Substitutions in an antibody Fv directed at an allophanate hydrolase C-terminal domain-containing protein

The target is an allophanate hydrolase C-terminal domain-containing protein from Streptomycetaceae.

Target sequence: MPRIFFNGQAMVGGPFHAKVADALIGPARTAPGYRFFSIDHSGGTDVCPGLLPDPTVDTAIEGELYDISLERLRDDVLPGEPRELELGVITLEDGSACFSMLLARGEAERGVHREITHHGGWRAYLATLGRTA

Starting Fv, with the heavy and light chains each numbered sequentially: VH: EVQLQESGPSLVKPSQTLSLTCSVTGDSFGSKSWSWIRKFPGNKLEYMGYISAGGSPDYHPSLKSRISITRDTSKNQHYLQLSSVTTEDTATYYCANRYLQYWGEGTLVTVSA VL: DIVLTQSPATLSVTPGDSVSLSCRASQSILAYLHWYQQKSHESPRLLIKYASVLESGIPSRFSGSGSGTDFTLSINSVETEDFGMYFCQQLASLPYTFGGGTKLEIK

All structures and outcomes described here come from computational prediction of the binding interface, and none has been measured.

The first step is light Y50S, in CDR-L2, where the tyrosine lies against target Leu24, Ile25 and Gly26 and hydrogen bonds to the backbone of the latter two. Once Y50S is introduced, the predicted interaction strengthens, and this design becomes the parent. The serine keeps the Leu24 contact and the bond to Ile25. The pose shifts, bringing heavy Ser31, Lys32 and Ser33 onto target Asp94 while heavy Tyr99 leaves target Gly26 and Pro27. Removing the bulky ring may let the Fv settle more favorably.

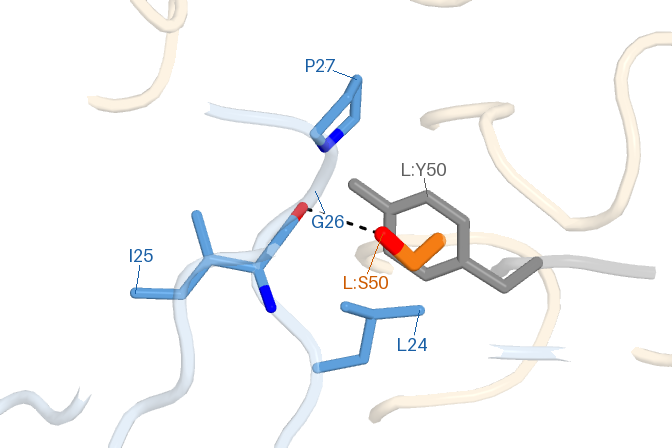
Light Y50S beside target Leu24, Ile25, Gly26 and Pro27, with the old side chain in gray, the new one in orange and target residues in blue. Throughout, dashed lines are the polar contacts of just the one model drawn; the text follows the consensus of the predictions, so the two can differ.

The next step, light L30I, alters a CDR-L1 leucine that only grazes target Val12 and Arg123. As long as L30I is included, this binder is expected to fall far below the parent, which is retained. No reliable pose emerges, so the contacts cannot explain the result.

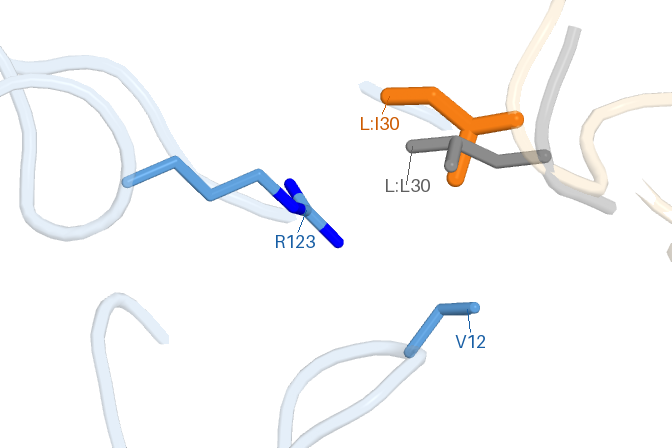
Light L30I with target Val12 and Arg123.

Heavy A53P replaces a CDR-H2 alanine resting against Asp94, in a target loop. Against the parent, predicted binding is much weaker, and the alanine stays. The proline touches target Asp94 and Ser96, but heavy Ser31, Lys32 and Ser33 all lose hold of Asp94. Proline restricts the backbone and has no amide hydrogen to donate, which probably suits this polar site poorly.

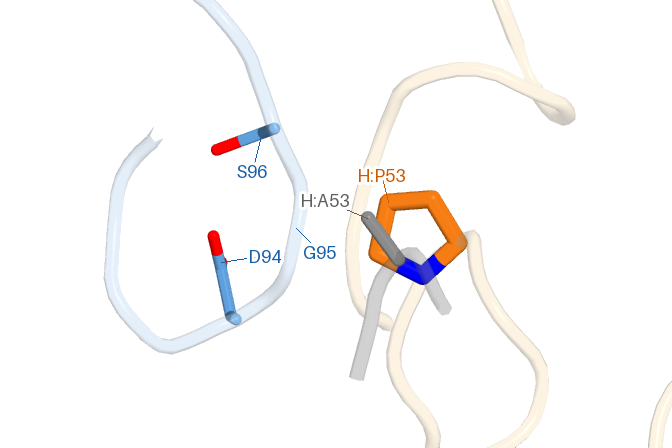
Heavy A53P near target Asp94, Gly95 and Ser96, with the old binder laid onto the new pose.

Light S50V exchanges the serine that touches target Leu24 and bonds to the backbone of Ile25. Our model suggests that S50V enhances recognition of the target, and it is carried forward. The valine gives up the hydrogen bond but keeps Leu24, plausibly a better partner for a compact nonpolar group. The pose moves again: heavy Ser33, Ser52 and the Ala53 backbone now engage target Asp94, replacing the bonds from heavy Ser31 and Lys32, and this may also contribute.

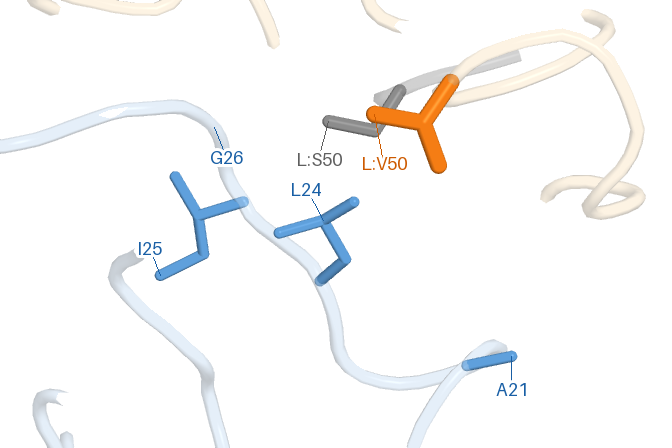
Light S50V with target Ala21, Leu24, Ile25 and Gly26.

The following step combines heavy G54N/light L30I. The CDR-H2 glycine makes a backbone hydrogen bond with target Asp94, and the leucine now lies against target Arg123. On this prediction, the pair would make binding stronger, and both enter the parent. Heavy Asn54 preserves the backbone bond, while light Ile30 contacts target Val12 as well as Arg123. Light Tyr32 gains a hydrogen bond to Arg123, and light Ala31 leaves Val12. Neither substitution can be credited alone, and the contrast with the earlier L30I result could reflect either Asn54 or the changed parent.

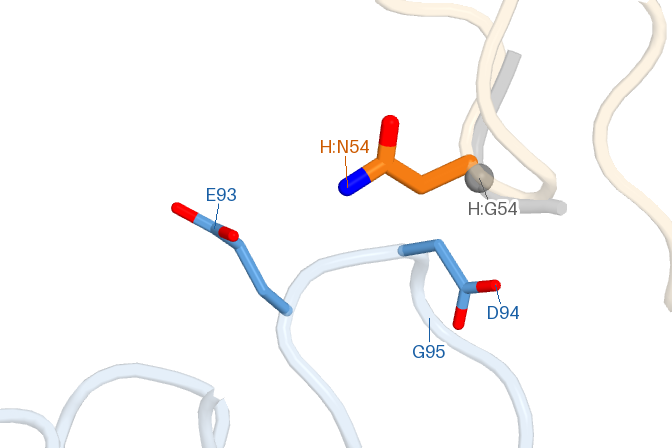
Heavy G54N with target Glu93, Asp94 and Gly95.

Heavy Y99F removes the hydroxyl from a CDR-H3 tyrosine that covers Ile25 and Gly26, on a target strand, and hydrogen bonds to the backbone of Pro27. With Y99F, the modelled interaction weakens sharply, so the parent stands. The phenylalanine retains only Ile25, suggesting that the hydroxyl both supplies a bond and holds the ring along the strand.

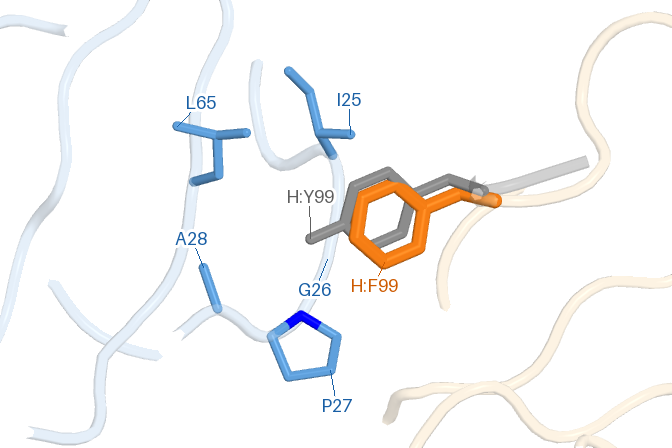
Heavy Y99F with target Ile25, Gly26, Pro27, Ala28 and Leu65.

Light V53R changes a CDR-L2 valine that touches Asp22, in a target helix. The resulting binder is predicted to track the parent closely, and the substitution is not kept. The arginine lies against target Ala23 and Leu24, bonds to their backbones and forms a salt bridge with Asp67. The pose shifts, however, and heavy-chain contacts around target Asp94 are rearranged. That rearrangement, or the cost of desolvating a charge, may offset the new bonds.

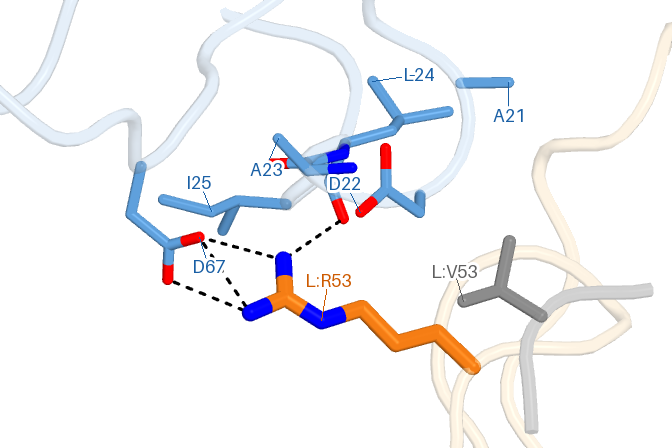
Light V53R with target Ala21, Asp22, Ala23, Leu24, Ile25 and Asp67.

Heavy Q101W enlarges a CDR-H3 residue that only brushes target Ile25. Compared with the parent, computed binding is about equivalent, and the glutamine remains. The tryptophan does settle against Ile25, but heavy Tyr99 loses target Gly26, so one contact seems to be traded for another.

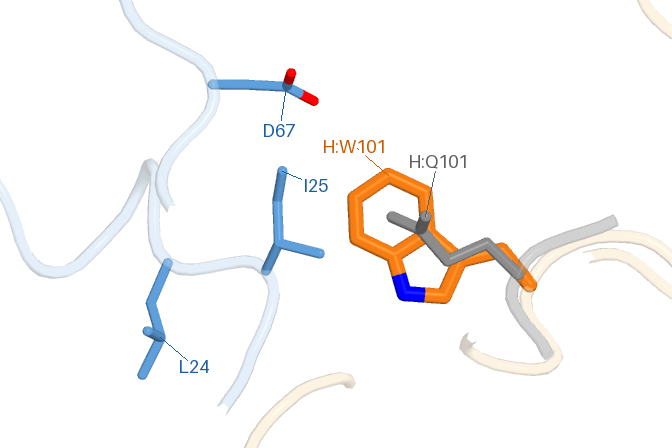
Heavy Q101W with target Leu24, Ile25 and Asp67.

Heavy S33Y replaces the CDR-H1 serine that hydrogen bonds to target Asp94. Our model suggests that S33Y hinders recognition, and it is set aside. The tyrosine leans on Asp94 without bonding to it, and heavy Tyr99 again loses target Gly26. A short hydroxyl side chain appears better placed to serve the aspartate than a large ring.

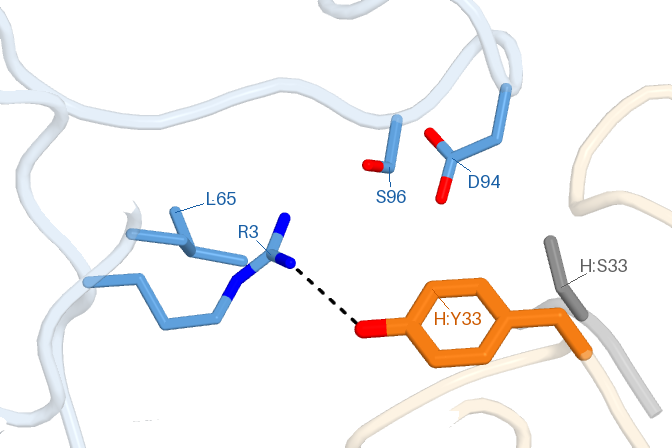
Heavy S33Y with target Arg3, Leu65, Asp94 and Ser96.

Light E55M alters a CDR-L2 glutamate with no stable contact to the target. On this prediction, E55M would make binding stronger, and it joins the parent. The methionine makes no stable contact either, but light Lys49, a framework residue, now hydrogen bonds to the backbones of target Asp22 and Leu24. The effect is probably indirect: removing a nearby negative charge may free the lysine to turn toward the target.

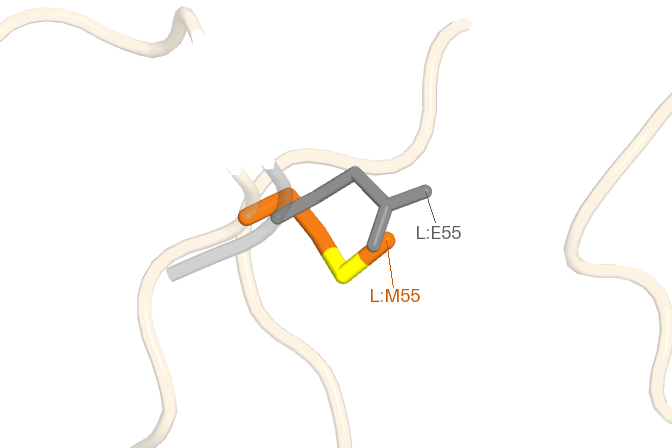
Light E55M, with no target residue close enough to be drawn.

Heavy Y99G removes the side chain that spans target Ile25 and Gly26 and bonds to Pro27. Once it is introduced, the predicted interaction weakens greatly, and the parent is unchanged. The glycine holds no lasting contact. The pose shifts, heavy Phe29 meets target Arg3, and the contacts around target Asp94 reorganize, suggesting that the tyrosine helps orient the whole Fv.

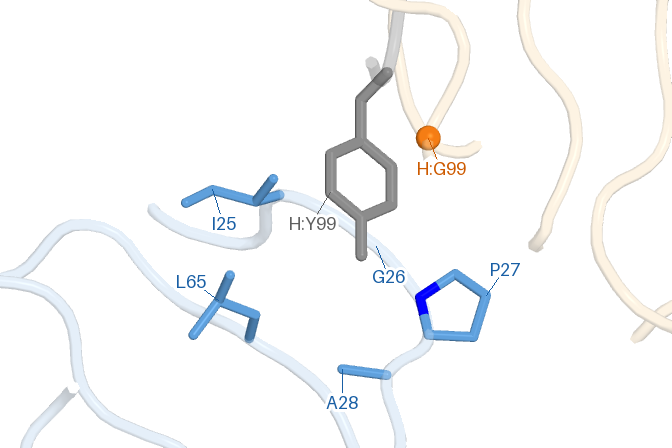
Heavy Y99G with target Ile25, Gly26, Pro27, Ala28 and Leu65.

Heavy Y99F is then applied to the parent carrying light Met55, in which the tyrosine has the same contacts along the target strand. This binder is expected to underperform the parent and is not retained. As before, the phenylalanine keeps only target Ile25. The penalty is smaller here, but again points to the missing hydroxyl.

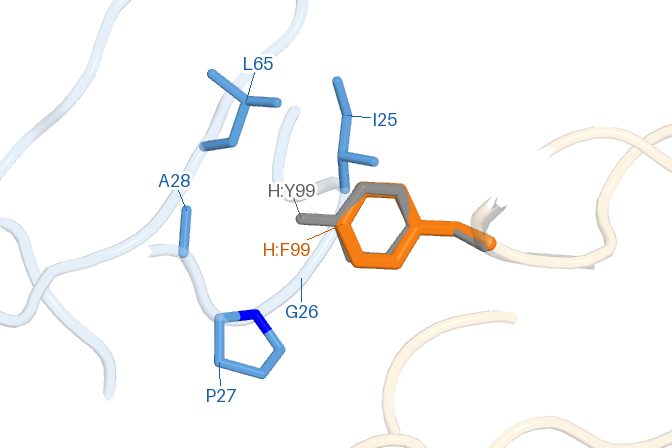
Heavy Y99F in the light Met55 background, with target Ile25, Gly26, Pro27, Ala28 and Leu65.

Heavy Y99L puts an aliphatic side chain in place of the same tyrosine, which rests on target Ile25 and Gly26 and bonds to Pro27. Relative to the parent, predicted binding is far weaker, so the tyrosine stays. The leucine scarcely reaches these residues, and the contacts around target Asp94 rearrange much as with glycine. Hydrophobicity alone seems insufficient without the tyrosine's reach and hydrogen bond.

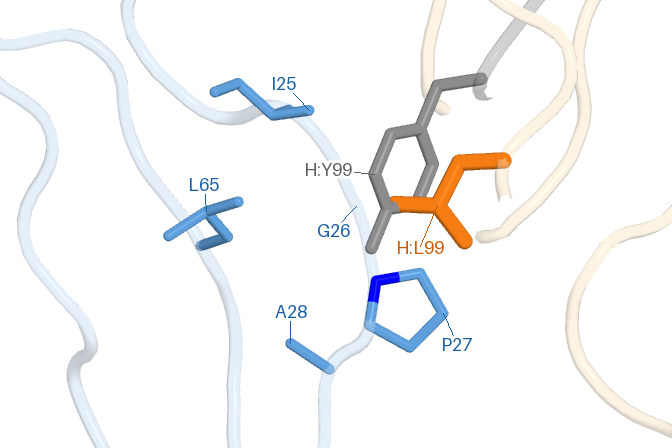
Heavy Y99L with target Ile25, Gly26, Pro27, Ala28 and Leu65.

Light I30A shortens the isoleucine lying against target Val12 and Arg123. Our model suggests that I30A severely hinders recognition, and the isoleucine is kept. The alanine has no stable contact, presumably because a methyl group cannot reach the valine or the aliphatic stretch of the arginine.

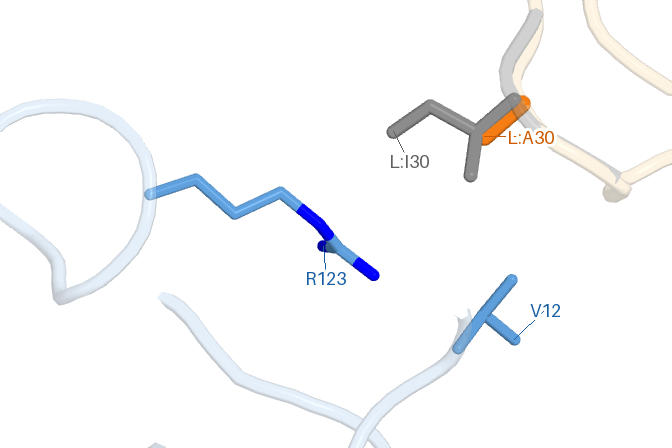
Light I30A with target Val12 and Arg123.

Heavy S33F replaces the serine bonded to target Asp94 with a nonpolar ring. On this prediction, S33F would make binding weaker, and the parent stands. The phenylalanine touches target Asp94 and Ser96, and heavy Ala53 gains target Gly95. However, the bonds to Asp94 from the serine and the heavy Asn54 backbone disappear, as does the contact between heavy Tyr99 and target Gly26. As with tyrosine here, added bulk apparently cannot repay lost hydrogen bonding.

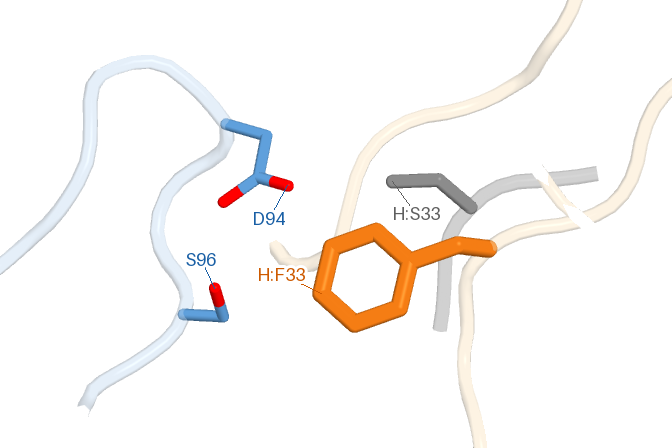
Heavy S33F with target Asp94 and Ser96.

The best design overall carries heavy G54N and light L30I/Y50V/E55M. It is predicted to bind far more strongly than the starting Fv, and its interface is modelled with confidence.

Final sequence: VH: EVQLQESGPSLVKPSQTLSLTCSVTGDSFGSKSWSWIRKFPGNKLEYMGYISANGSPDYHPSLKSRISITRDTSKNQHYLQLSSVTTEDTATYYCANRYLQYWGEGTLVTVSA VL: DIVLTQSPATLSVTPGDSVSLSCRASQSIIAYLHWYQQKSHESPRLLIKVASVLMSGIPSRFSGSGSGTDFTLSINSVETEDFGMYFCQQLASLPYTFGGGTKLEIK

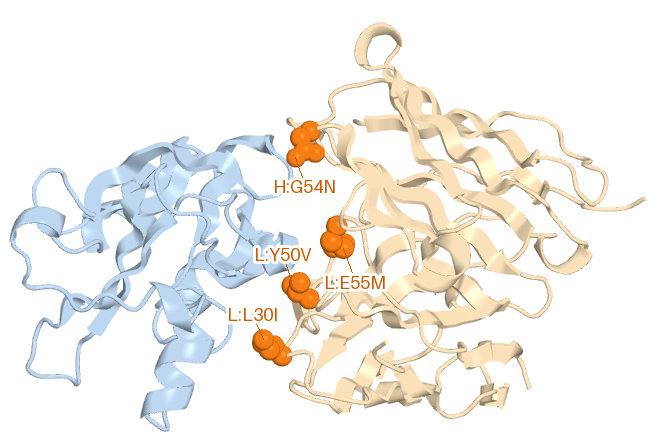
The final complex, with the target in pale blue, the binder in pale orange and side chains that differ from the start as orange spheres.

The predictions favor a tyrosine at heavy 99, its ring along target Ile25 and Gly26 and its hydroxyl bonded to the Pro27 backbone. Around target Asp94 they favor polar contacts: a small hydroxyl at heavy 33, backbone bonds from heavy Ala53 and Asn54, and a salt bridge from heavy Arg98, which was never varied. Target Val12 and Arg123 appear to need a sizeable aliphatic residue at light 30, although isoleucine helps only in a step shared with heavy G54N. Beside it, light Tyr32, also unvaried, bonds to target Glu64 and Arg123. Target Leu24 is best served by a compact nonpolar residue at light 50, with methionine in place of glutamate at light 55 and light Lys49 reaching the target backbone.

The predictions disfavor phenylalanine, leucine or glycine at heavy 99, aromatic rings at heavy 33, proline at heavy 53 and alanine at light 30. Extra contacts from arginine at light 53 or tryptophan at heavy 101 bring no predicted gain.